# Fitting an antibody to a cupin domain

How can a binder cover nonpolar side chains while satisfying the charges and backbone groups around them? This is the problem posed by a cupin domain protein from Actinomycetota, where valines, leucines and a proline share a site with arginines and aspartates.

Target sequence: MELVHLTPTADELLAAAREASSGRAARSIRSGRDARLRQTLMALTRGRGLDDHVAPGEATLQVVVGSVRLRWEEQALDLDAGDWVELPDAVHALDAETDAVVLLTVSVR

Starting antibody Fv: VH: QVQLVESGGGVVQPGRSLRLSCAASGFNFENAQMHWVRQAPGKGLEWVAVMYDIYDIIDYVDSVKGRFTISRDNSKNTLYLQMNRLRAEDTAVYYCARLNVERDKDDGKKAYLTFDVWGQGTTVTVSS VL: DIQMTQSPSSLSASVGDRVTITCRASQGIDYYLGWYQQKPGKAPKRLIYAADNLASGVPSRFSGSGSGTEFTLTISSVQPEDFVTYYCLQDYYRPFTFGGGTKVEIK

Predicted complex (target, then binder):
Amino acid sequence: MELVHLTPTADELLAAAREASSGRAARSIRSGRDARLRQTLMALTRGRGLDDHVAPGEATLQVVVGSVRLRWEEQALDLDAGDWVELPDAVHALDAETDAVVLLTVSVR
Amino acid sequence: QVQLVESGGGVVQPGRSLRLSCAASGFNFENAQMHWVRQAPGKGLEWVAVMYDIYDIIDYVDSVKGRFTISRDNSKNTLYLQMNRLRAEDTAVYYCARLNVERDKDDGKKAYLTFDVWGQGTTVTVSS
Amino acid sequence: DIQMTQSPSSLSASVGDRVTITCRASQGIDYYLGWYQQKPGKAPKRLIYAADNLASGVPSRFSGSGSGTEFTLTISSVQPEDFVTYYCLQDYYRPFTFGGGTKVEIK
């Protein structure tokens, strides 16, 4: 087990995302085939995002850097750095309103 | 039109390696949960592996752990299965499949994950 | 791992017969069960998702029921194209596991 400094790691990931053709870079900070609790730090350049999907279990989203918009059904929620939300148990999408970094947490079955 | 096309199968000796490919089109591949499923000759279906990038989910059936590696190249819309140290029991048709969201028939607010698209498969034969 | 016991392993029917296929899970899987059809030499095709939801483009003669540990696929009036193999799948816990299959044969 090793300490992870989220803000410096987020900066590294944003730099990588800006160089990637996809506009996206991610790093697992809690993972492993036997780990039920998984955490991924994900950088998205402005205008990129995650299209409609369903989480594979109970999930939360925390914004580390920048601003994102969470959309589900006919609703939207704007989130800034420091904000945290439970992801809806429904089809949802995420848009980066600025260059952004989010921490995704999921409990897989 | 959503499509999955597998390739890379062949006849190999035990202990050798093969890399399967699954070319995807017609959907946002990088956000998709992708799986491999196999079927030995004259046998039923067996789930092999999953990869879901958004949530960093990678997992395998026990019989292939440590030998098979699932991966993807989102820039090429391609899923891979690297199969090392192949055994006779790995002989099968290998399918790639997408696990995707569907809404409930009666309550459009409920959603489920289900295998909605399958490729036609690629055959791997491991024999001396 | 969750064991899926599918029965019968084969059955014979005449066109127009009602056919019933069952799957039993070794532990509760709520409604996380799908039914798939497979013609010889072809990929599986989805029929039913989440126990009782008919997939788009699947004929209404197919229906699914059950929850928890007991699930049923029913073909209300079997047609010539239905004499193929059927599999259930639990997608509740990894590894996902299929039933052993049911071959429906013409009498």
């Amino acid at each position: 087990m090793e300490l992870v400094h989220l803000t410096p790691t987020a900066d590294e990931l944003l730099a990588a995302a800006r160089e990637a053709s996809s506009g996206r870079a991610a790093r697992s900070i809690r993972s492993g085939r036997d780990a039920r609790l998984r955490q991924t730090l994900m950088a998205l350049t402005r205008g990129r995002g995650l299209d409609d999907h369903v989480a594979p279990g109970e999930a939360t989203l925390q914004v580390v850097v920048g601003s994102v918009r969470l959309r589900w059904e006919e609703q939207a929620l704007d989130l800034d750095a420091g904000d945290w939300v439970e992801l809806p148990d429904a089809v949802h999408a995420l848009d980066a309103e600025t260059d952004a970094v989010v921490l995704l947490t999921v409990s897989v079955r | 039109q959503v499509q999955l096309v597998e390739s890379g199968g062949g006849v190999v000796q035990p202990g050798r390696s093969l890399r399967l490919s699954c070319a995807a089109s017609g959907f946002n591949f990088e956000n998709a949960q992708m799986h491999w499923v196999r079927q030995a000759p004259g046998k039923g279906l067996e789930w092999v592996a999953v990869m879901y990038d958004i949530y960093d989910i990678i997992d395998y059936v026990d019989s292939v752990k440590g030998r098979f590696t699932i991966s993807r190249d989102n820039s090429k819309n391609t899923l891979y299965l690297q199969m090392n140290r192949l055994r006779a029991e790995d002989t099968a048709v290998y399918y790639c499949a997408r696990l995707n969201v569907e809404r409930d028939k009666d309550d459009g607010k409920k959603a489920y994950l289900t295998f909605d698209v399958w490729g036609q498969g690629t055959t791997v034969t491991v024999s001396s | 791992d969750i064991q899926m016991t599918q029965s019968p392993s084969s059955l014979s029917a005449s066109v127009g017969d009602r056919v019933t296929i069952t799957c039993r899970a070794s532990q509760g899987i709520d409604y996380y069960l799908g039914w798939y059809q497979q013609k010889p030499g072809k990929a599986p095709k989805r029929l039913i998702y989440a126990a009782d939801n008919l997939a788009s483009g699947v004929p209404s003669r197919f229906s699914g029921s059950g929850s928890g540990t007991e699930f049923t696929l029913t073909i209300s009036s079997v047609q010539p194209e239905d004499f193929v193999t059927y599999y259930c799948l639990q997608d509740y816990y990894r590894p996902f596991t299929f039933g052993g299959g049911t071959k429906v044969e013409i009498k």

Binder residues carry H: for the heavy chain or L: for the light chain, and unprefixed residues belong to the target. Numbering is sequential along each chain. All structures and binding effects here are computed rather than measured.

Initially, CDR-H2 lies against Pro56, Val106 and Val108, CDR-H1 meets Arg24 and Asp51, CDR-H3 touches Val54 and Val91, and CDR-L3 rests on Arg109. Each step is compared with the incumbent, the best design so far.

## CDR-H2 and its neighbouring loops

Is binding enhanced by H:Tyr52Ile, H:Arg103Met and L:Tyr93Asp together? No, predicted binding is essentially unaltered, and the starting design stays. H:Ile52 still touches Pro56 but lacks the hydroxyl to bond with the Val54 backbone. H:Met103, like the arginine, only grazes Val91. L:Asp93 keeps the packing on Arg109 and adds a salt bridge to Arg36. Gains and losses may cancel.

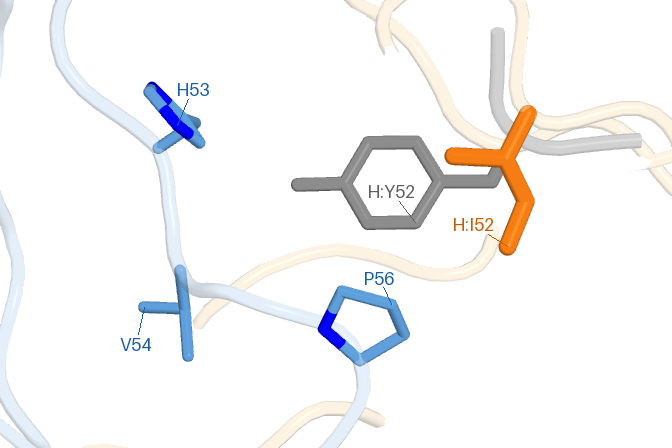
H:Tyr52Ile, with the old side chain gray, the new one orange, and target residues His53, Val54 and Pro56 blue. Throughout, dashed lines are the polar contacts of just the one model drawn; the text goes by what most predictions agree on, which may be fewer bonds.

Does H:Asp59Asn with L:Tyr92Lys weaken or strengthen the grip? The pair is predicted to weaken it and is dropped. H:Asp59 had only marginal contact with Arg33, while L:Tyr92 lay against Arg109 and bonded to it through its own backbone. The variant cannot be placed reliably, so its contacts are unknown. Removing an acid and adding a base near arginines plausibly worsens the charge match.

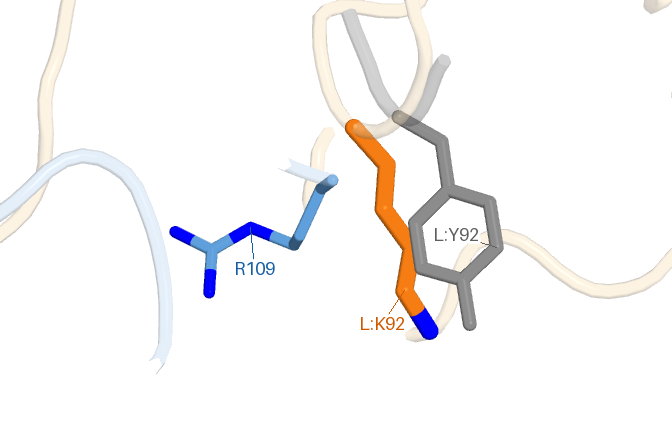
L:Tyr92Lys beside target Arg109.

Would H:Asp56Asn make the binder better? Probably, yes: predicted binding improves, and this becomes the incumbent. The aspartate hydrogen-bonded to Ser28 and, through its backbone, to Arg38. Asparagine gives up the latter bond, keeps the former, and settles against Ser28 and Thr40, while H:Tyr55 reaches Leu104. A neutral amide may be easier to bury here than a carboxylate that forms no salt bridge.

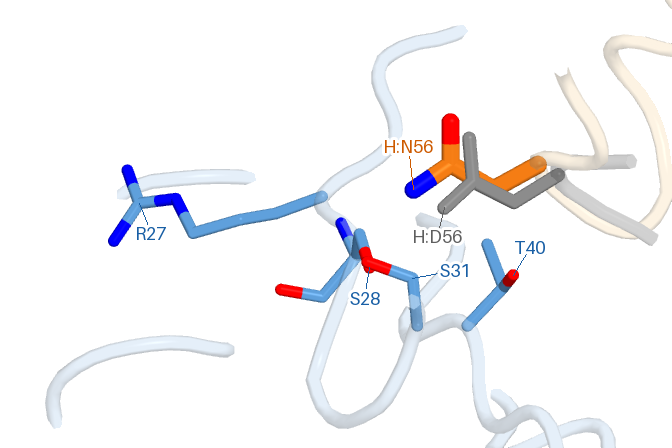
H:Asp56Asn among target Arg27, Ser28, Ser31 and Thr40.

Is H:Ile57Tyr better, worse or a tie? A computed tie, so isoleucine stays. The larger ring extends the contact from Pro56 to Val108, but H:Tyr55 loses Thr40 and Leu104, and H:Asn56 no longer packs against Thr40. The extra bulk seems to redistribute contacts without a net benefit.

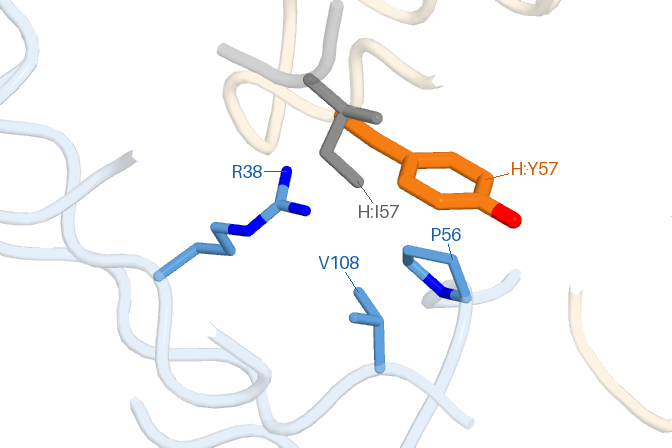
H:Ile57Tyr with target Arg38, Pro56 and Val108.

Do H:Tyr55Asp, H:Ile57Arg and H:Leu113Thr enhance binding? No, predicted binding is greatly diminished, and the incumbent stands. H:Tyr55 nestled among Ala55, Pro56, Leu104 and Val106, H:Ile57 touched Pro56, and H:Leu113 skimmed the Val54 loop. No dependable arrangement emerges for the variant. Putting charges on a nonpolar patch is a likely cause, since they must shed water for little return, but no single substitution can be blamed.

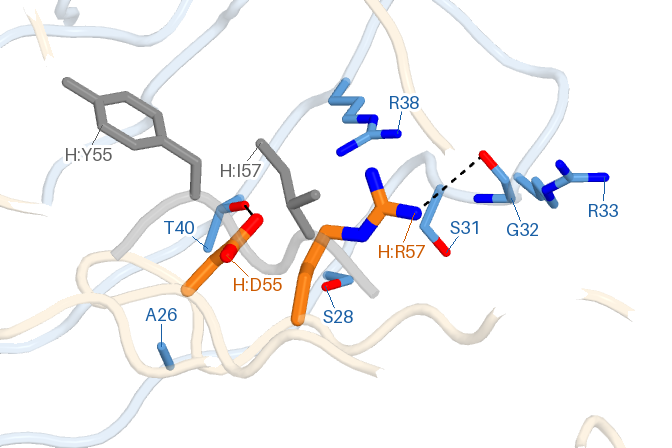
H:Tyr55Asp and H:Ile57Arg with target residues including Ser28, Arg33, Arg38 and Thr40.

## The flanks at Arg24 and Arg109

Does H:Glu30Gly with H:Asn31Leu tighten or loosen the grip? It loosens the modelled grip, and neither is kept. H:Glu30 lay against Arg24 with a backbone hydrogen bond to it, whereas glycine hardly reaches it. H:Leu31 trades the asparagine's bond to Arg24 for packing on Leu50 and Asp51. That packing apparently cannot replace CDR-H1's hold on the arginine.

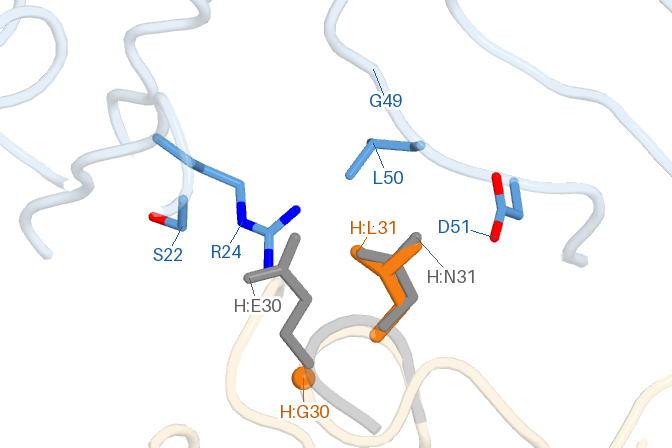
H:Asn31Leu and H:Glu30Gly near target Arg24, Leu50 and Asp51.

Would L:Tyr32Lys with L:Tyr93Glu improve the binder? Probably not; the prediction looks unchanged, and the incumbent remains. Both tyrosines rested on Arg109. Now the CDR-L1 lysine brings a like charge near it, and the glutamate finds no lasting partner. These rings appear dispensable, although shifts in the heavy chain, including a bond from H:Asn31 to Asp51, may compensate.

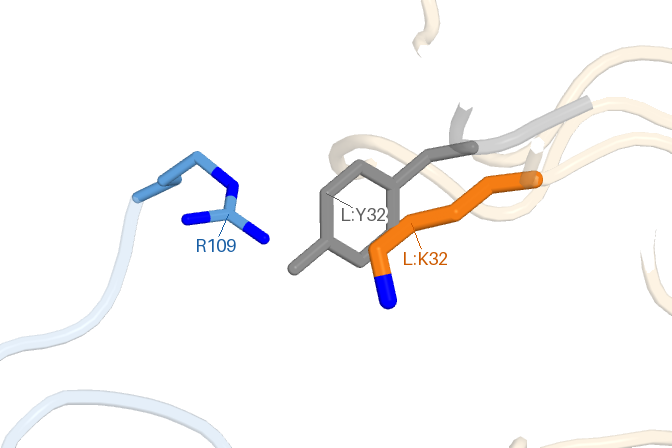
L:Tyr32Lys beside target Arg109.

Do H:Tyr52Phe, H:Asp53Tyr and L:Tyr93His come out better, worse or tied? Worse, by prediction, so they are discarded. H:Phe52 retains Pro56, and L:His93 retains Arg109 while adding a hydrogen bond to Arg36. Where H:Asp53 merely brushed Met42, tyrosine leans on Arg24, and H:Glu30 loses its backbone bond to that arginine. The ring may disturb this flank, but the contacts give no clear explanation.

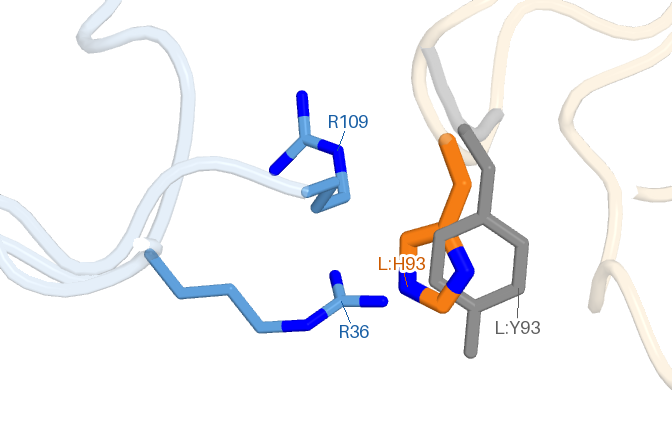
L:Tyr93His with target Arg36 and Arg109.

## Along the stretch from Gly49 to Pro56

Is binding enhanced by H:Asn31Tyr, H:Ile54Leu and H:Tyr55His? No, it is expected to fall sharply, and none is carried forward. In the incumbent, H:Asn31 bonds to Arg24, H:Ile54 touches Leu50 and His53, and H:Tyr55 covers the nonpolar patch. The variant's placement is too uncertain to read. Losing the amide and shrinking the ring to a more polar histidine could damage neighbouring anchors at once.

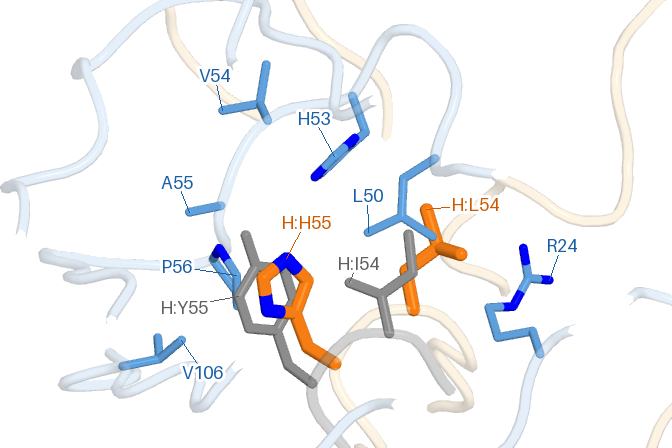
H:Tyr55His and H:Ile54Leu with target residues including Leu50, His53, Pro56 and Val106.

Do H:Asp53Glu, H:Leu113Asn and L:Tyr32Gln weaken or strengthen the grip? They greatly strengthen the predicted grip, and all enter the incumbent. H:Glu53, a methylene longer than the aspartate that brushed Met42, forms a salt bridge with Arg24. H:Asn113 turns leucine's glancing contact into a hydrogen bond with the Val54 backbone. L:Gln32 lets go of Arg109, while H:Asn31 gains bonds to Asp51 and the Gly49 backbone. The new polar pairings plausibly explain the gain, though their shares cannot be separated.

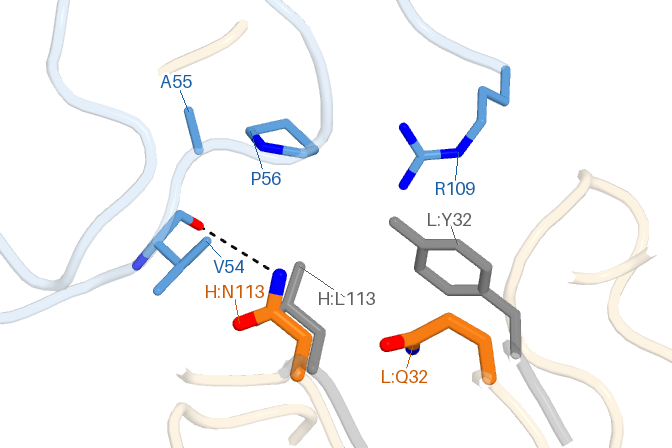
H:Leu113Asn and L:Tyr32Gln with target Val54, Ala55, Pro56 and Arg109.

Would H:Ile57Tyr with H:Ala111Gly make the binder better? Probably, yes: modelled binding improves, and both are kept. H:Tyr57 touches Pro56 and Val108, as isoleucine now did, and H:Gly111, like alanine, scarcely meets Val54 and Val91. Elsewhere in CDR-H3, H:Arg103 gains a salt bridge to Asp52, and H:Lys109 pairs backbone to backbone with Val91. Glycine may let the loop settle closer. However, tyrosine's earlier tie came in a different background, so either substitution could contribute.

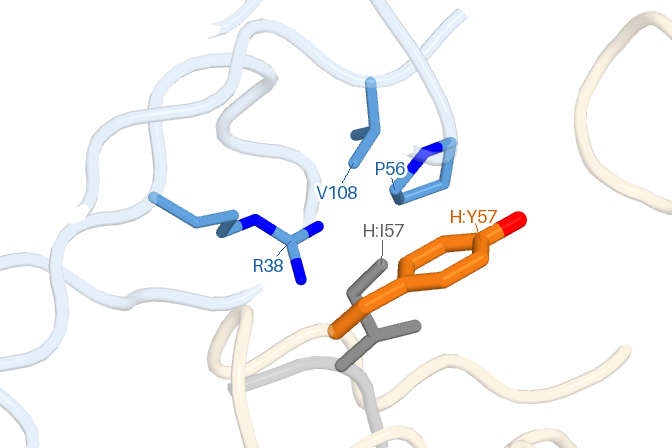
H:Ile57Tyr near target Arg38, Pro56 and Val108.

## CDR-H1 and CDR-H3

Is H:Glu30Arg better, worse or a tie? Worse in the prediction, so glutamate stays. Arginine still lies against Arg24 and bonds to Ser22 and the Arg24 backbone, but it puts positive charges side by side. The salt bridge from H:Asp59 to Arg38 also disappears. Repulsion probably outweighs the new hydrogen bonds.

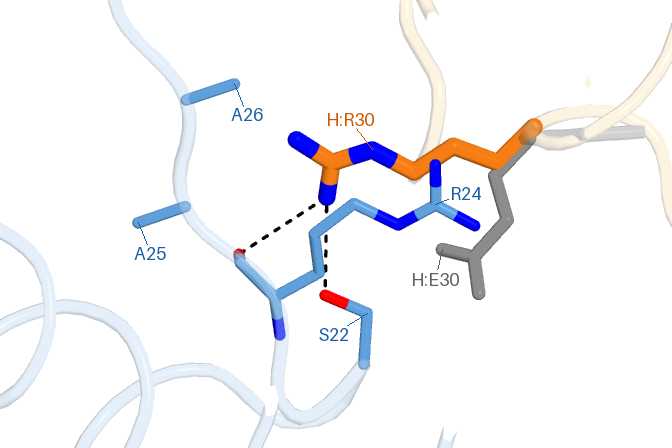
H:Glu30Arg with target Ser22, Arg24, Ala25 and Ala26.

Do H:Asn31Asp, H:Arg103Tyr and H:Asn113Thr enhance binding? No, computed binding is diminished, and the incumbent holds. H:Asn31 bonded to Arg24, Asp51 and the Gly49 backbone. Aspartate forms a salt bridge with Arg24 but faces the like charge of Asp51, and H:Glu53 loses its own bridge. H:Tyr103 keeps Val91 but forfeits the bridge to Asp52, and H:Thr113 loses the bond to Val54. Any of these losses could matter.

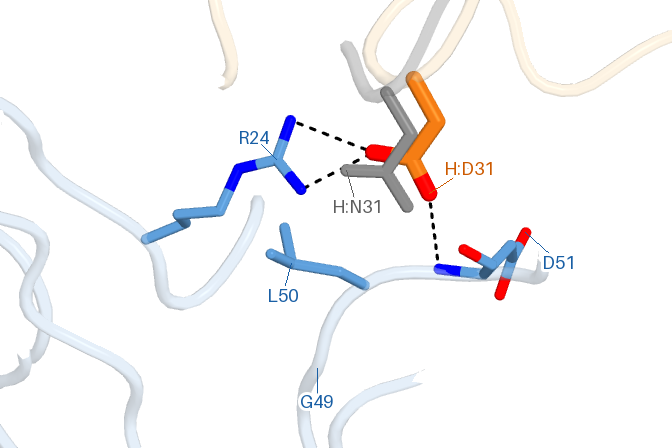
H:Asn31Asp among target Arg24, Gly49, Leu50 and Asp51.

Does H:Glu30Arg with H:Lys109Ala weaken or strengthen the grip? The pair is expected to weaken it and is set aside. H:Ala109 preserves lysine's contact with Glu73 and its backbone pairing with Val91. H:Arg30 again bonds to Ser22 while bringing its charge close to Arg24, and H:Asn31 loses Gly49. Since H:Glu30Arg was unfavourable alone, it may account for this result too.

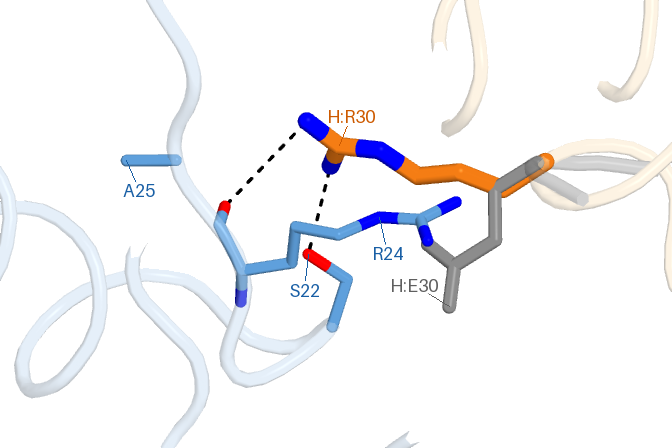
H:Glu30Arg beside target Ser22, Arg24 and Ala25.

## The whole interface

The best design carries H:Asp53Glu, H:Asp56Asn, H:Ile57Tyr, H:Ala111Gly, H:Leu113Asn and L:Tyr32Gln. It is predicted to bind far better than the start, and its interface is modelled with confidence.

Final sequence: VH: QVQLVESGGGVVQPGRSLRLSCAASGFNFENAQMHWVRQAPGKGLEWVAVMYEIYNYIDYVDSVKGRFTISRDNSKNTLYLQMNRLRAEDTAVYYCARLNVERDKDDGKKGYNTFDVWGQGTTVTVSS VL: DIQMTQSPSSLSASVGDRVTITCRASQGIDYQLGWYQQKPGKAPKRLIYAADNLASGVPSRFSGSGSGTEFTLTISSVQPEDFVTYYCLQDYYRPFTFGGGTKVEIK

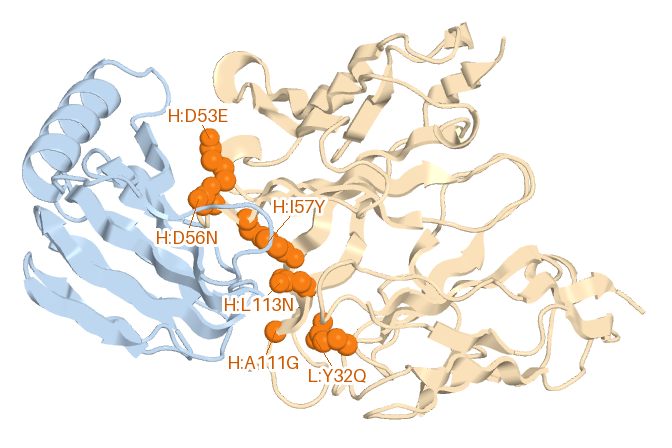
The final complex, with the target pale blue, the binder pale orange, and side chains that differ from the start as orange spheres.

The predictions favor a hydrophobic CDR-H2 centre, with H:Ile54 against Met42 and Leu50, H:Tyr55 over Pro56 and Val106, and tyrosine or isoleucine at H:57. Beside it, they prefer a neutral amide to an acid at H:56, the only gain traced to a single substitution.

Around this centre, they favor polar groups matched to particular partners: glutamates at H:30 and H:53 beside Arg24, an amide at H:31 that can serve both Arg24 and Asp51, arginine at H:103 for Asp52, and asparagine at H:113 for the Val54 backbone, perhaps helped by glycine at H:111. Most of these preferences are inferred from combined substitutions. In the light chain, L:32 and L:93 appear tolerant, while L:Tyr92 is best retained, together with the heavy chain's H:Asp59.

The predictions disfavor charges on the nonpolar patch, a positive side chain beside Arg24, and trading well-placed hydrogen bonds for extra packing.